A nanobody against a T9SS type A sorting domain

How does a binder cover a patch of hydrophobic side chains that has lysines and polar loops at its edges? Burying the nonpolar surface is favorable, but any charged or hydrogen-bonding group buried with it needs a new partner. That was the problem posed by this site on a bacterial T9SS type A sorting domain-containing protein. Every structure and binding change here came from a computer model that scored predicted interfaces, and none was measured.

The target sequence: MVWKRALSDFGITSVNQINDEIPSGFELKQNYPNPFNPSTSIQFSVQSSRYVSLKVYDVVGREIATLVNNELPAGSYKYDFDGSKLSSGIYFYRLISGSFSEIKKMALIK

The starting nanobody: QVQLQESGGGLVQAGGSLRLSCAASGSLLSDDDPGWYRQAPGKQREFVAISADGETSYAGSVKGRFTISRDNAKNTVYLQMNSLEPEDTAVYYCNVYMREALYWGQGTQVTVSA

The predicted pose of the binder on its target:
């Protein structure tokens, strides 16, 4: 019997599950489009049900946004990030879950 | 390690021009994302200009007056500043994202007198 929990069971409203497939591992993908204006899609994978942190930082390391900060079931996800209120420039997004940690750069060109 | 060294700052009268230079110790590539930021006393560092993926973007307050450019043969990024105003007074910083790291210069002072 395969156990699967809906995103609503975790109180999640801003991140969308892409499909029902269980990923082979944790992954943080490069945002698309990049550069972006003013919106981009950030996709990532969670191998097992775990606490997930996905945050955005500016060039001086200030936390600009928290996109995900909760437990997610195993799956592949995307978050549509809106940079309309930010200045152009380089930003970083970092996914942390347990021992997994990756950071990627994105460029906002308005 | 990459080091950035800014130059070209100074005192200038309103309406004047300056060209800032940012020399990189490593080779600049087309995929690098050089930019300029500035910080006036008591204010947060703010965006001025960026060059990314063949496109440029500017803060609204400097659009039409400032131009970011690069000379890859000299590993140098430039900020041409025309029609300077007293409100442009700040320390100007360059940065470059290269080799999976963000690098900053030490800053150069620009002072625009009325």
């Amino acid at each position: 019997m395969v156990w699967k929990r809906a995103l609503s069971d975790f109180g999640i409203t801003s991140v969308n599950q892409i499909n029902d497939e269980i990923p082979s591992g944790f992954e943080l993908k490069q945002n698309y489009p990049n550069p972006f204006n003013p919106s981009t899609s950030i996709q990532f994978s969670v191998q097992s049900s775990r606490y997930v942190s996905l945050k955005v930082y500016d060039v001086v390391g200030r936390e600009i946004a928290t996109l995900v900060n909760n437990e997610l079931p195993a799956g592949s996800y995307k978050y549509d990030f809106d940079g309309s209120k930010l200045s152009s420039g380089i930003y970083f997004y970092r996914l942390i879950s347990g021992s997994f940690s990756e950071i990627k750069k994105m460029a906002l060109i308005k | 390690q990459v080091q950035l060294q800014e130059s070209g700052g100074g005192l200038v009268q309103a309406g004047g021009s300056l060209r800032l230079s940012c020399a990189a110790s490593g080779s600049l590539l087309s995929d690098d994302d050089p930019g300029w930021y500035r910080q006036a006393p008591g204010k947060q560092r703010e965006f001025v200009a960026i060059s990314a993926d063949g496109e440029t973007s500017y803060a609204g307050s400097v659009k039409g007056r400032f131009t970011i450019s690069r000379d890859n043969a000299k590993n140098t990024v430039y900020l041409q500043m025309n029609s300077l105003e007293p409100e442009d007074t700040a320390v100007y910083y360059c940065n470059v994202y290269m080799r999976e790291a963000l690098y900053w210069g030490q800053g150069t002072q620009v002072t625009v007198s009325a």

Residues are numbered sequentially along each chain, without an antibody numbering scheme. All substitutions were in the nanobody, and each mutant was built on and compared with the baseline, the best design up to that point.

At the start, the nanobody's framework lay against target Val59 and the stretch from Ser87 to Gly89. CDR1 reached target Ile90 and Lys105, CDR2 gathered around target Ile109, and CDR3 met target Phe92.

1. Asp31 to Ile, Asp33 to Asn, Ala52 to Pro and Asn95 to Leu together scored far below the baseline. In CDR1, Asp33 had formed a salt bridge with target Lys105, which neutral Asn cannot do, and proline may have distorted CDR2 beside target Ile109. The model could not place the mutant reliably, so both explanations remained guesses.

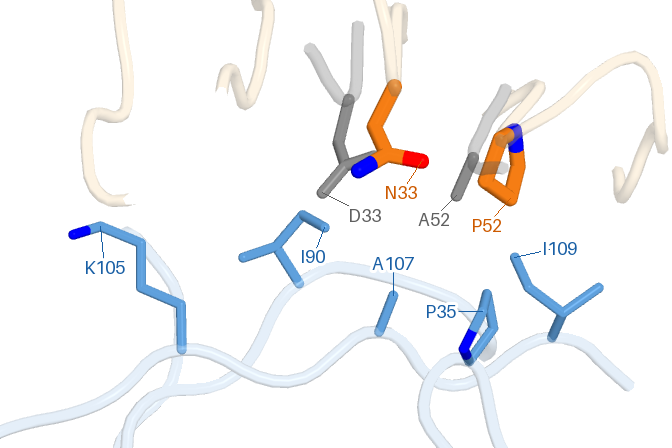
Ala52 to Pro and Asp33 to Asn near target Ile90, Lys105 and Ile109, with old side chains gray, new ones orange and target residues blue. In every panel, a dashed line is a polar contact in that particular model; some don't hold up in repeat predictions, and the text doesn't count them.

2. Asp31 to Trp, Asp33 to Gln, Thr56 to Ile and Ser57 to Trp were predicted to be very damaging, and left the binding mode uncertain. In CDR2, Ser57 had hydrogen-bonded to target Ser88 and the backbone of Lys110. A bulky indole seemed a poor substitute for that small hydroxyl, although the salt bridge was also removed.

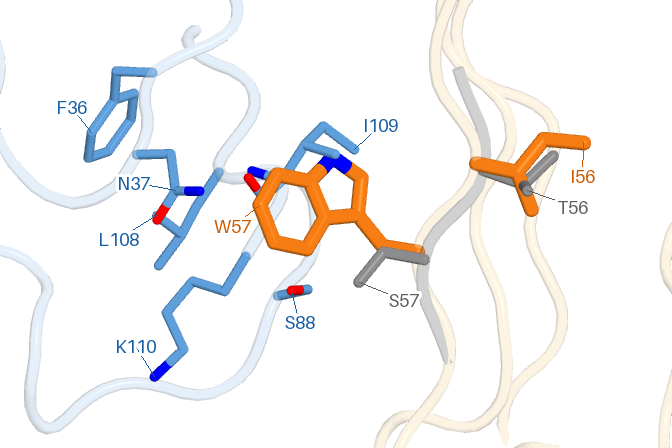
Ser57 to Trp and Thr56 to Ile, laid onto the earlier pose near target Ser88, Ile109 and Lys110.

3. Met98 to Arg, alone in CDR3, scored below the baseline. Neither side chain held a steady contact with the target, and framework Arg45 actually gained one with target Val60. The contacts did not explain the decline.

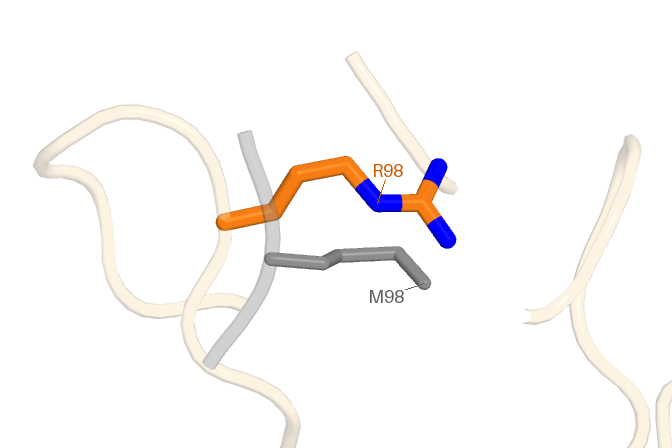
Met98 to Arg, with no target residue close enough to draw.

4. Asp53 to Ser, Glu55 to Asp, Thr56 to Ser and Tyr97 to Lys gave a mutant that was far inferior by the score. No dependable complex emerged. Tyr97 in CDR3 had rested on target Phe92 and Lys105, so lysine may have brought charge against a ring and a like charge. The shortened CDR2 side chains could also have contributed.

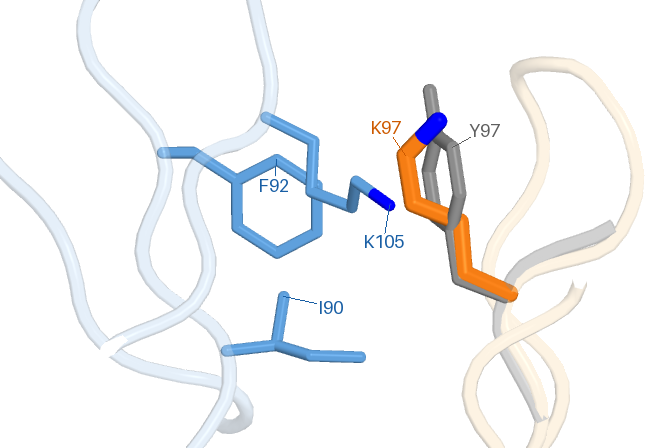
Tyr97 to Lys, superimposed on the earlier pose beside target Ile90, Phe92 and Lys105.

5. Asp31 to Gly, Ile50 to Ser, Ser57 to Asp and Tyr97 to Asn were predicted to destabilize the complex severely. Ile50 in CDR2 had covered target Gly89 and Ile109. Making both it and Tyr97 small and polar plausibly removed too much nonpolar surface, though the new arrangement was too uncertain to inspect.

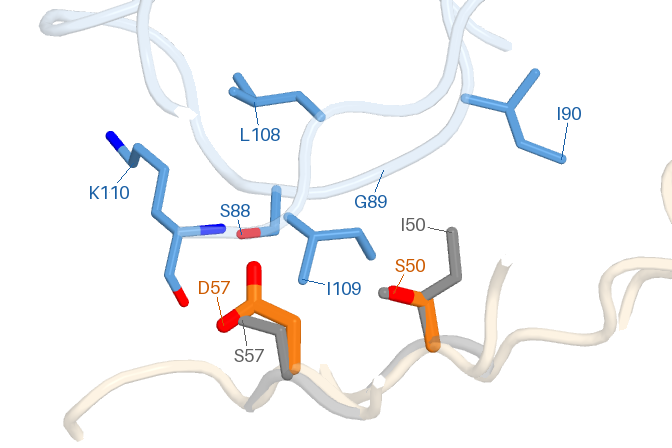
Ser57 to Asp and Ile50 to Ser, laid onto the earlier pose near target Ser88, Gly89 and Ile109.

6. Asp31 to Glu, Ile50 to Leu, Glu55 to Leu and Ser57 to Asp were predicted to be tolerated, scoring about level with the baseline. Leu50 added target Ile90 to its contacts, and Leu55 settled on target Ile109. Asp57 kept the hydrogen bond to target Ser88 but lost the one to Lys110. Gains and losses may have cancelled, and the starting design remained the baseline.

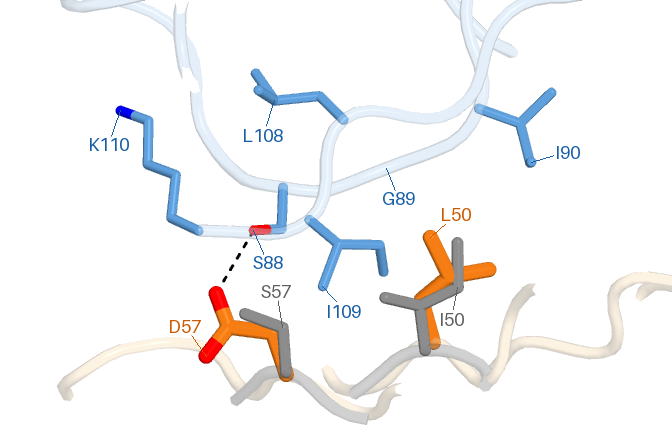
Ile50 to Leu and Ser57 to Asp beside target Ser88, Ile90, Ile109 and Lys110.

7. Asp33 to Trp, Ile50 to Leu, Ala52 to Val and Asp53 to Gln scored above the baseline, and all were carried forward. Trp33 gave up the salt bridge but spread across target Ile90, Lys105, Met106 and Ala107. In CDR2, Leu50 again reached target Ile90 and Val52 added Pro35 and Ala107, while Gln53 only grazed the surface. Broader nonpolar burial probably outweighed the lost ion pair, though no single substitution could be credited.

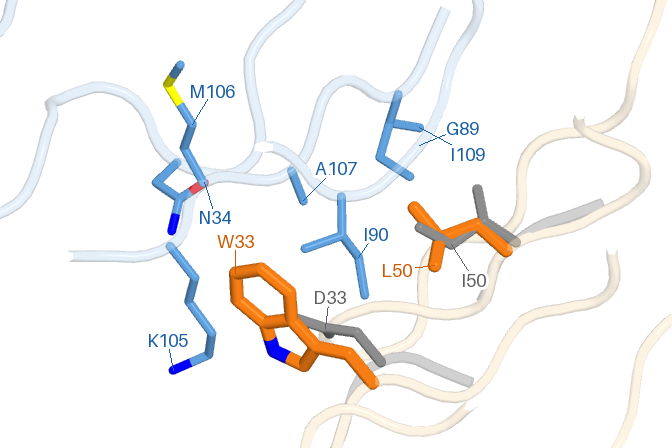
Ile50 to Leu and Asp33 to Trp against target Ile90, Lys105, Met106, Ala107 and Ile109.

8. Leu50 to Phe, Thr56 to Leu, Ser57 to Leu and Tyr97 to Phe fell far below the new baseline by the score. Added hydrophobicity was not enough. Leu57 could not make serine's side-chain hydrogen bonds, and Phe50 may have crowded target Gly89 and Ile90, but the model offered no trustworthy structure to check.

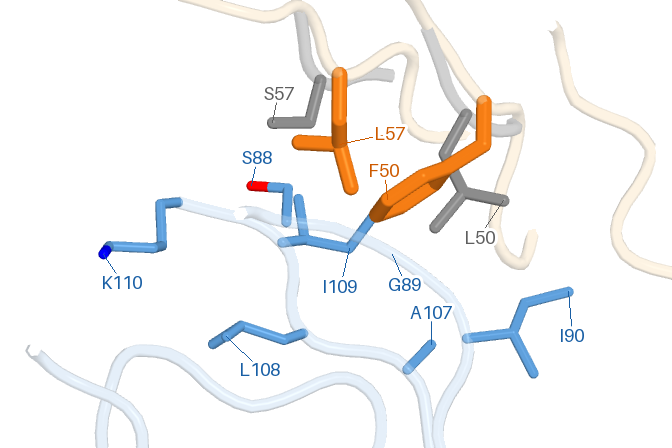
Leu50 to Phe and Ser57 to Leu, superimposed on the earlier pose near target Ser88, Gly89, Ile90 and Ile109.

9. Glu55 to Arg, Asn95 to Ile, Met98 to Arg and Arg99 to Glu were predicted to be advantageous, and this mutant became the baseline. Arg55 in CDR2 and Ile95 in CDR3 only brushed the target, and residues 98 and 99 made no steady contact. Framework Tyr37, however, gained a hydrogen bond to the backbone of target Ile90, while Trp33 shifted from target Ile90, Lys105 and Met106 toward Asn34 and Pro35. The benefit may have been indirect. Arg98, unfavorable alone earlier, was carried along.

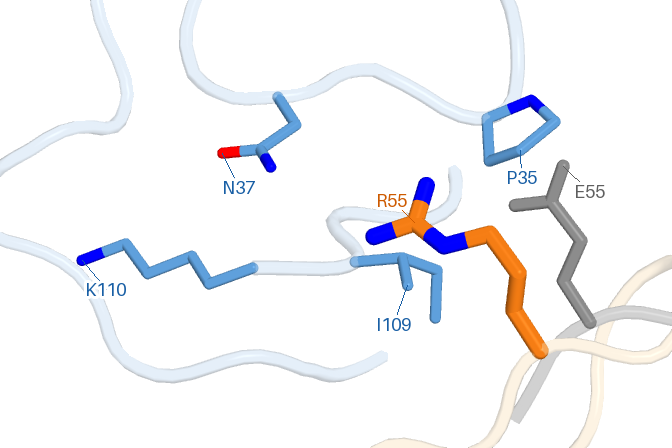
Glu55 to Arg near target Pro35, Asn37, Ile109 and Lys110.

10. Leu50 to Val, Arg55 to Leu, Glu100 to Thr and Leu102 to Ile scored far lower, with no well-defined docking. Leu50 had touched target Ile109, and in CDR3 Glu100 had met target Gln30 and Leu102 had met Ile90 and Lys105. Shorter or beta-branched replacements may have fitted those surfaces poorly.

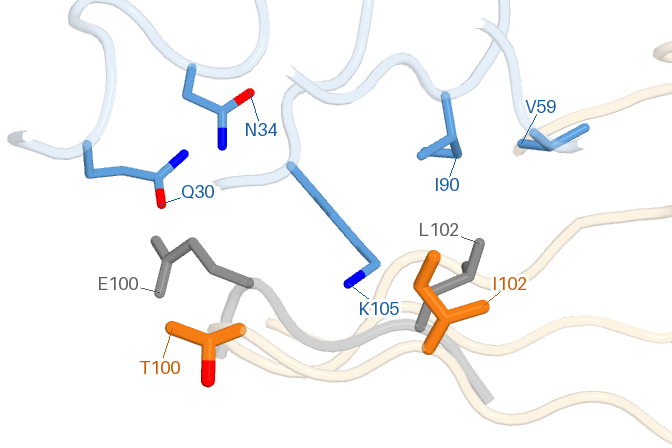
Leu102 to Ile and Glu100 to Thr, laid onto the earlier pose near target Gln30, Ile90 and Lys105.

11. Trp33 to Tyr, Gln53 to Ser, Arg55 to Asn and Leu102 to Ile were predicted to be strongly destabilizing. Tyr33 merely skimmed target Asn34, where tryptophan had also covered Pro35 and Ala107. Ser53 and Asn55 lost touch, and Ile102 moved to target Val59 and Phe92. Thinner coverage around target Pro35 was a plausible cause.

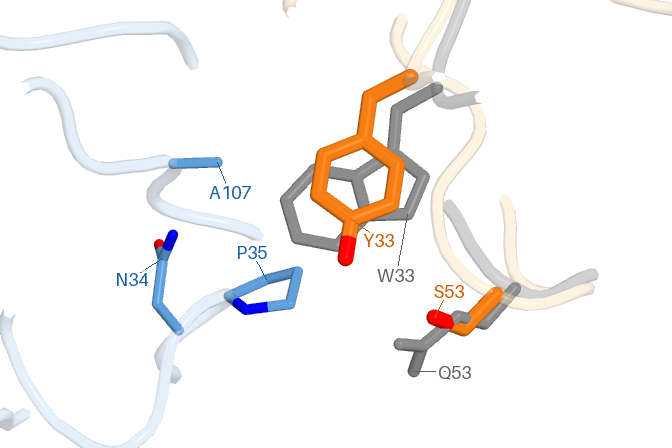
Trp33 to Tyr and Gln53 to Ser near target Asn34, Pro35 and Ala107.

12. Leu29 to Pro, Trp33 to Tyr, Leu50 to Ile and Glu100 to Ser also scored far below the baseline. Pro29 in CDR1 stayed clear of the target. This time Tyr33 hydrogen-bonded to target Asn34 and lay along Ile90 and Lys105 to Ala107. But Ile50 left target Ile109, Ser100 lost Gln30, and Tyr97 lost its hydrogen bonds to target Asn34 and the Lys105 backbone. The two tyrosines may have competed for one surface.

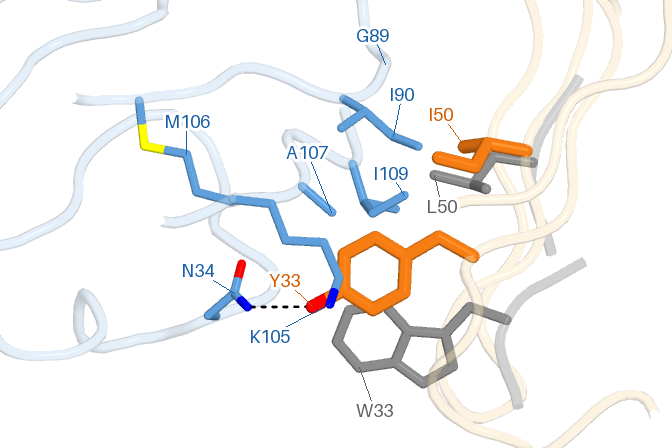
Trp33 to Tyr and Leu50 to Ile beside target Asn34, Ile90, Lys105 and Ile109.

13. Trp33 to Tyr, Leu50 to Ile, Arg55 to Asp and Tyr97 to Leu were far inferior by the score, and the model settled on no credible arrangement. Residues 33 and 97 had both covered target Ala107, and leucine lacked the hydroxyl of Tyr97. With CDR2 altered too, the cause could not be separated.

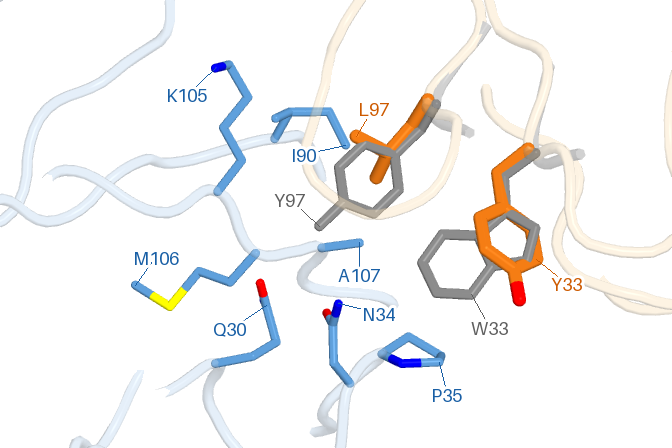
Tyr97 to Leu and Trp33 to Tyr, superimposed on the earlier pose near target Asn34, Ile90, Lys105 and Ala107.

14. Tyr97 to Gly, by itself, was predicted to stabilize the complex and became the baseline. Tyr97 had hydrogen-bonded to target Asn34 and the Lys105 backbone and covered Ile90, Lys105 and Ala107, whereas glycine hardly reached the surface. Yet Trp33 returned to target Ile90, Lys105 and Met106. The backbone of Glu99 now hydrogen-bonded to target Lys105, and Glu100 bonded to that lysine's backbone. Removing the side chain apparently made room for the indole and let CDR3 resettle.

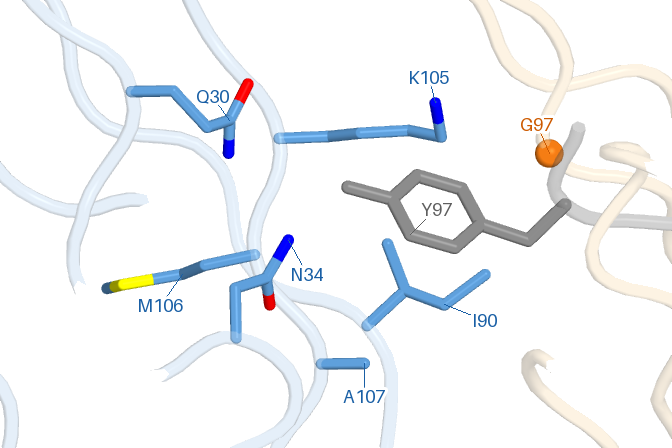
Tyr97 to Gly near target Asn34, Ile90, Lys105 and Ala107.

15. Trp33 to Ile, Thr56 to Tyr, Glu99 to Tyr and Glu100 to Phe were predicted to do heavy damage. Ile33 retained only target Ile90, suggesting that it was too small to span the strands. Phe100 lost the hydrogen bond to the target's Lys105 backbone, while Tyr99 kept its backbone bond and Tyr56 made no lasting contact.

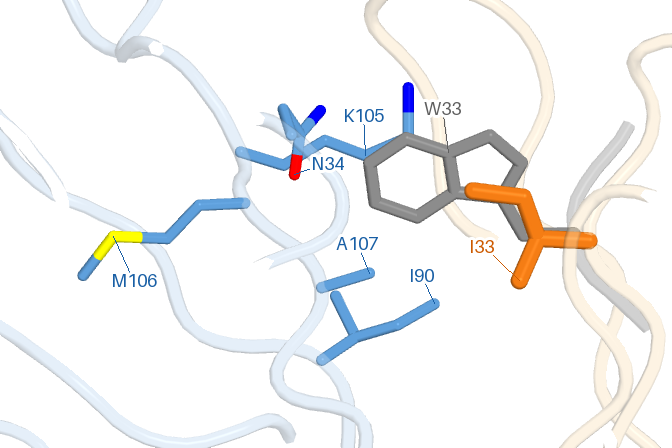
Trp33 to Ile against target Ile90, Lys105, Met106 and Ala107.

16. Ser57 to Trp, Arg98 to Trp, Glu99 to Tyr and Leu102 to Phe scored well below the baseline, a large drop. Trp57 touched target Pro35 and Ile109 but lost serine's hydrogen bonds. Tyr99 lost its bond to target Lys105, Phe102 left Val59, and Leu50 came off Gly89 and Ile109. The added bulk seemed to pry apart existing contacts.

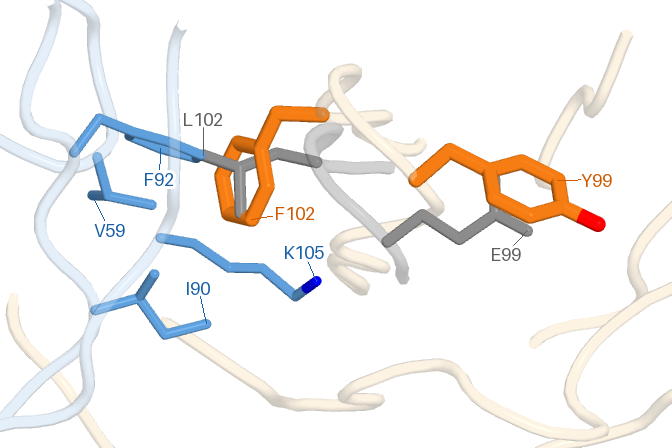
Leu102 to Phe and Glu99 to Tyr near target Val59, Ile90, Phe92 and Lys105.

17. Val52 to Tyr, Gln53 to Glu, Ser57 to Lys and Glu99 to Phe proved far inferior by the score. Tyr52 lost target Ala107, Lys57 lost the hydrogen bonds to target Ser88 and Lys110, and Leu50 again lifted off Gly89 and Ile109. Phe99 kept its backbone bond, so crowding in CDR2 looked the likelier cause.

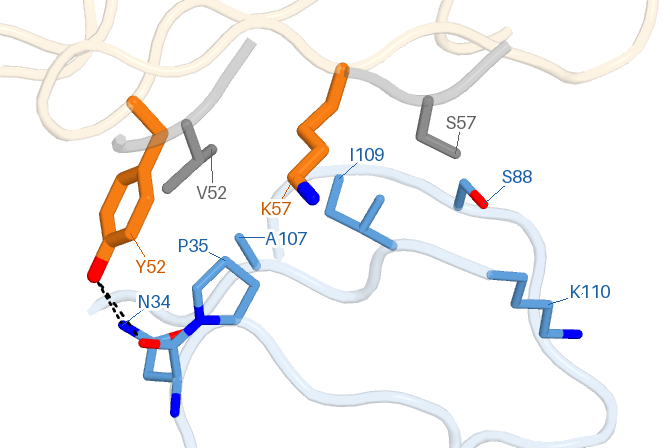
Val52 to Tyr and Ser57 to Lys beside target Pro35, Ser88, Ala107 and Ile109.

18. Glu99 to Arg scored about the same as the baseline, which was retained. The hydrogen bond to target Lys105 came from this CDR3 residue's backbone and survived, which probably explained why reversing the charge mattered so little.

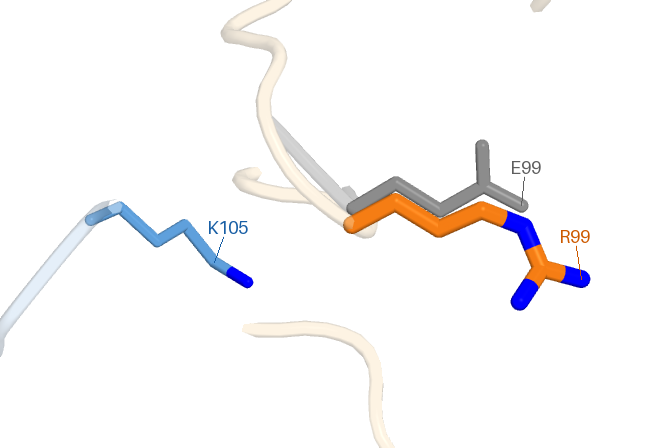
Glu99 to Arg beside target Lys105.

19. Trp33 to Arg, alone, was predicted to destabilize the complex severely, and no reliable placement remained. Arginine replaced a broad ring on target Ile90, Met106 and Ala107 with a flexible cation next to target Lys105. Lost burial and charge repulsion were both plausible reasons.

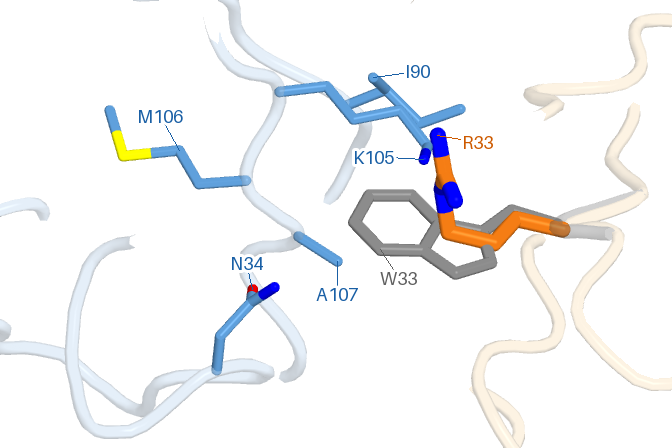
Trp33 to Arg, laid onto the earlier pose near target Ile90, Lys105, Met106 and Ala107.

The best design was mutant 14, which combined the substitutions of mutants 7 and 9 with Gly97. It scored far above the start, and its interface was predicted with confidence.

Its sequence: QVQLQESGGGLVQAGGSLRLSCAASGSLLSDDWPGWYRQAPGKQREFVALSVQGRTSYAGSVKGRFTISRDNAKNTVYLQMNSLEPEDTAVYYCIVGREEALYWGQGTQVTVSA

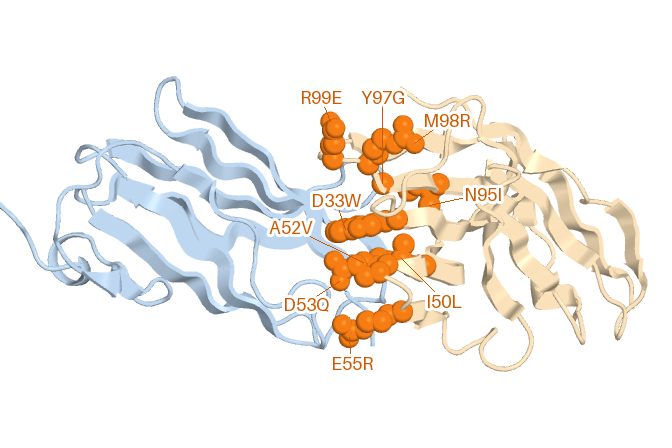
The final complex, with the target pale blue, the nanobody pale orange and side chains that differ from the start as orange spheres.

What did this target want? The predictions favored a broad aromatic at nanobody position 33, with tryptophan covering target Ile90 and Lys105 to Ala107, and glycine at 97, apparently to leave it room. They favored moderate aliphatics nearby: Leu50 on target Gly89, Ile90 and Ile109, Val52 on Pro35 and Ala107, and Ile95 and Leu102 around Val59. Framework Tyr37, Phe47 and Trp104 also carried the interface but were never varied.

At the edges, the predictions favored a small polar Ser57 for target Ser88 and the Lys110 backbone, and Glu100 for the Lys105 backbone, while position 99 accepted either charge. They argued against arginine at 33 and, less cleanly because those substitutions came in groups, against smaller residues at 33 or bulky ones at 50, 52 and 57.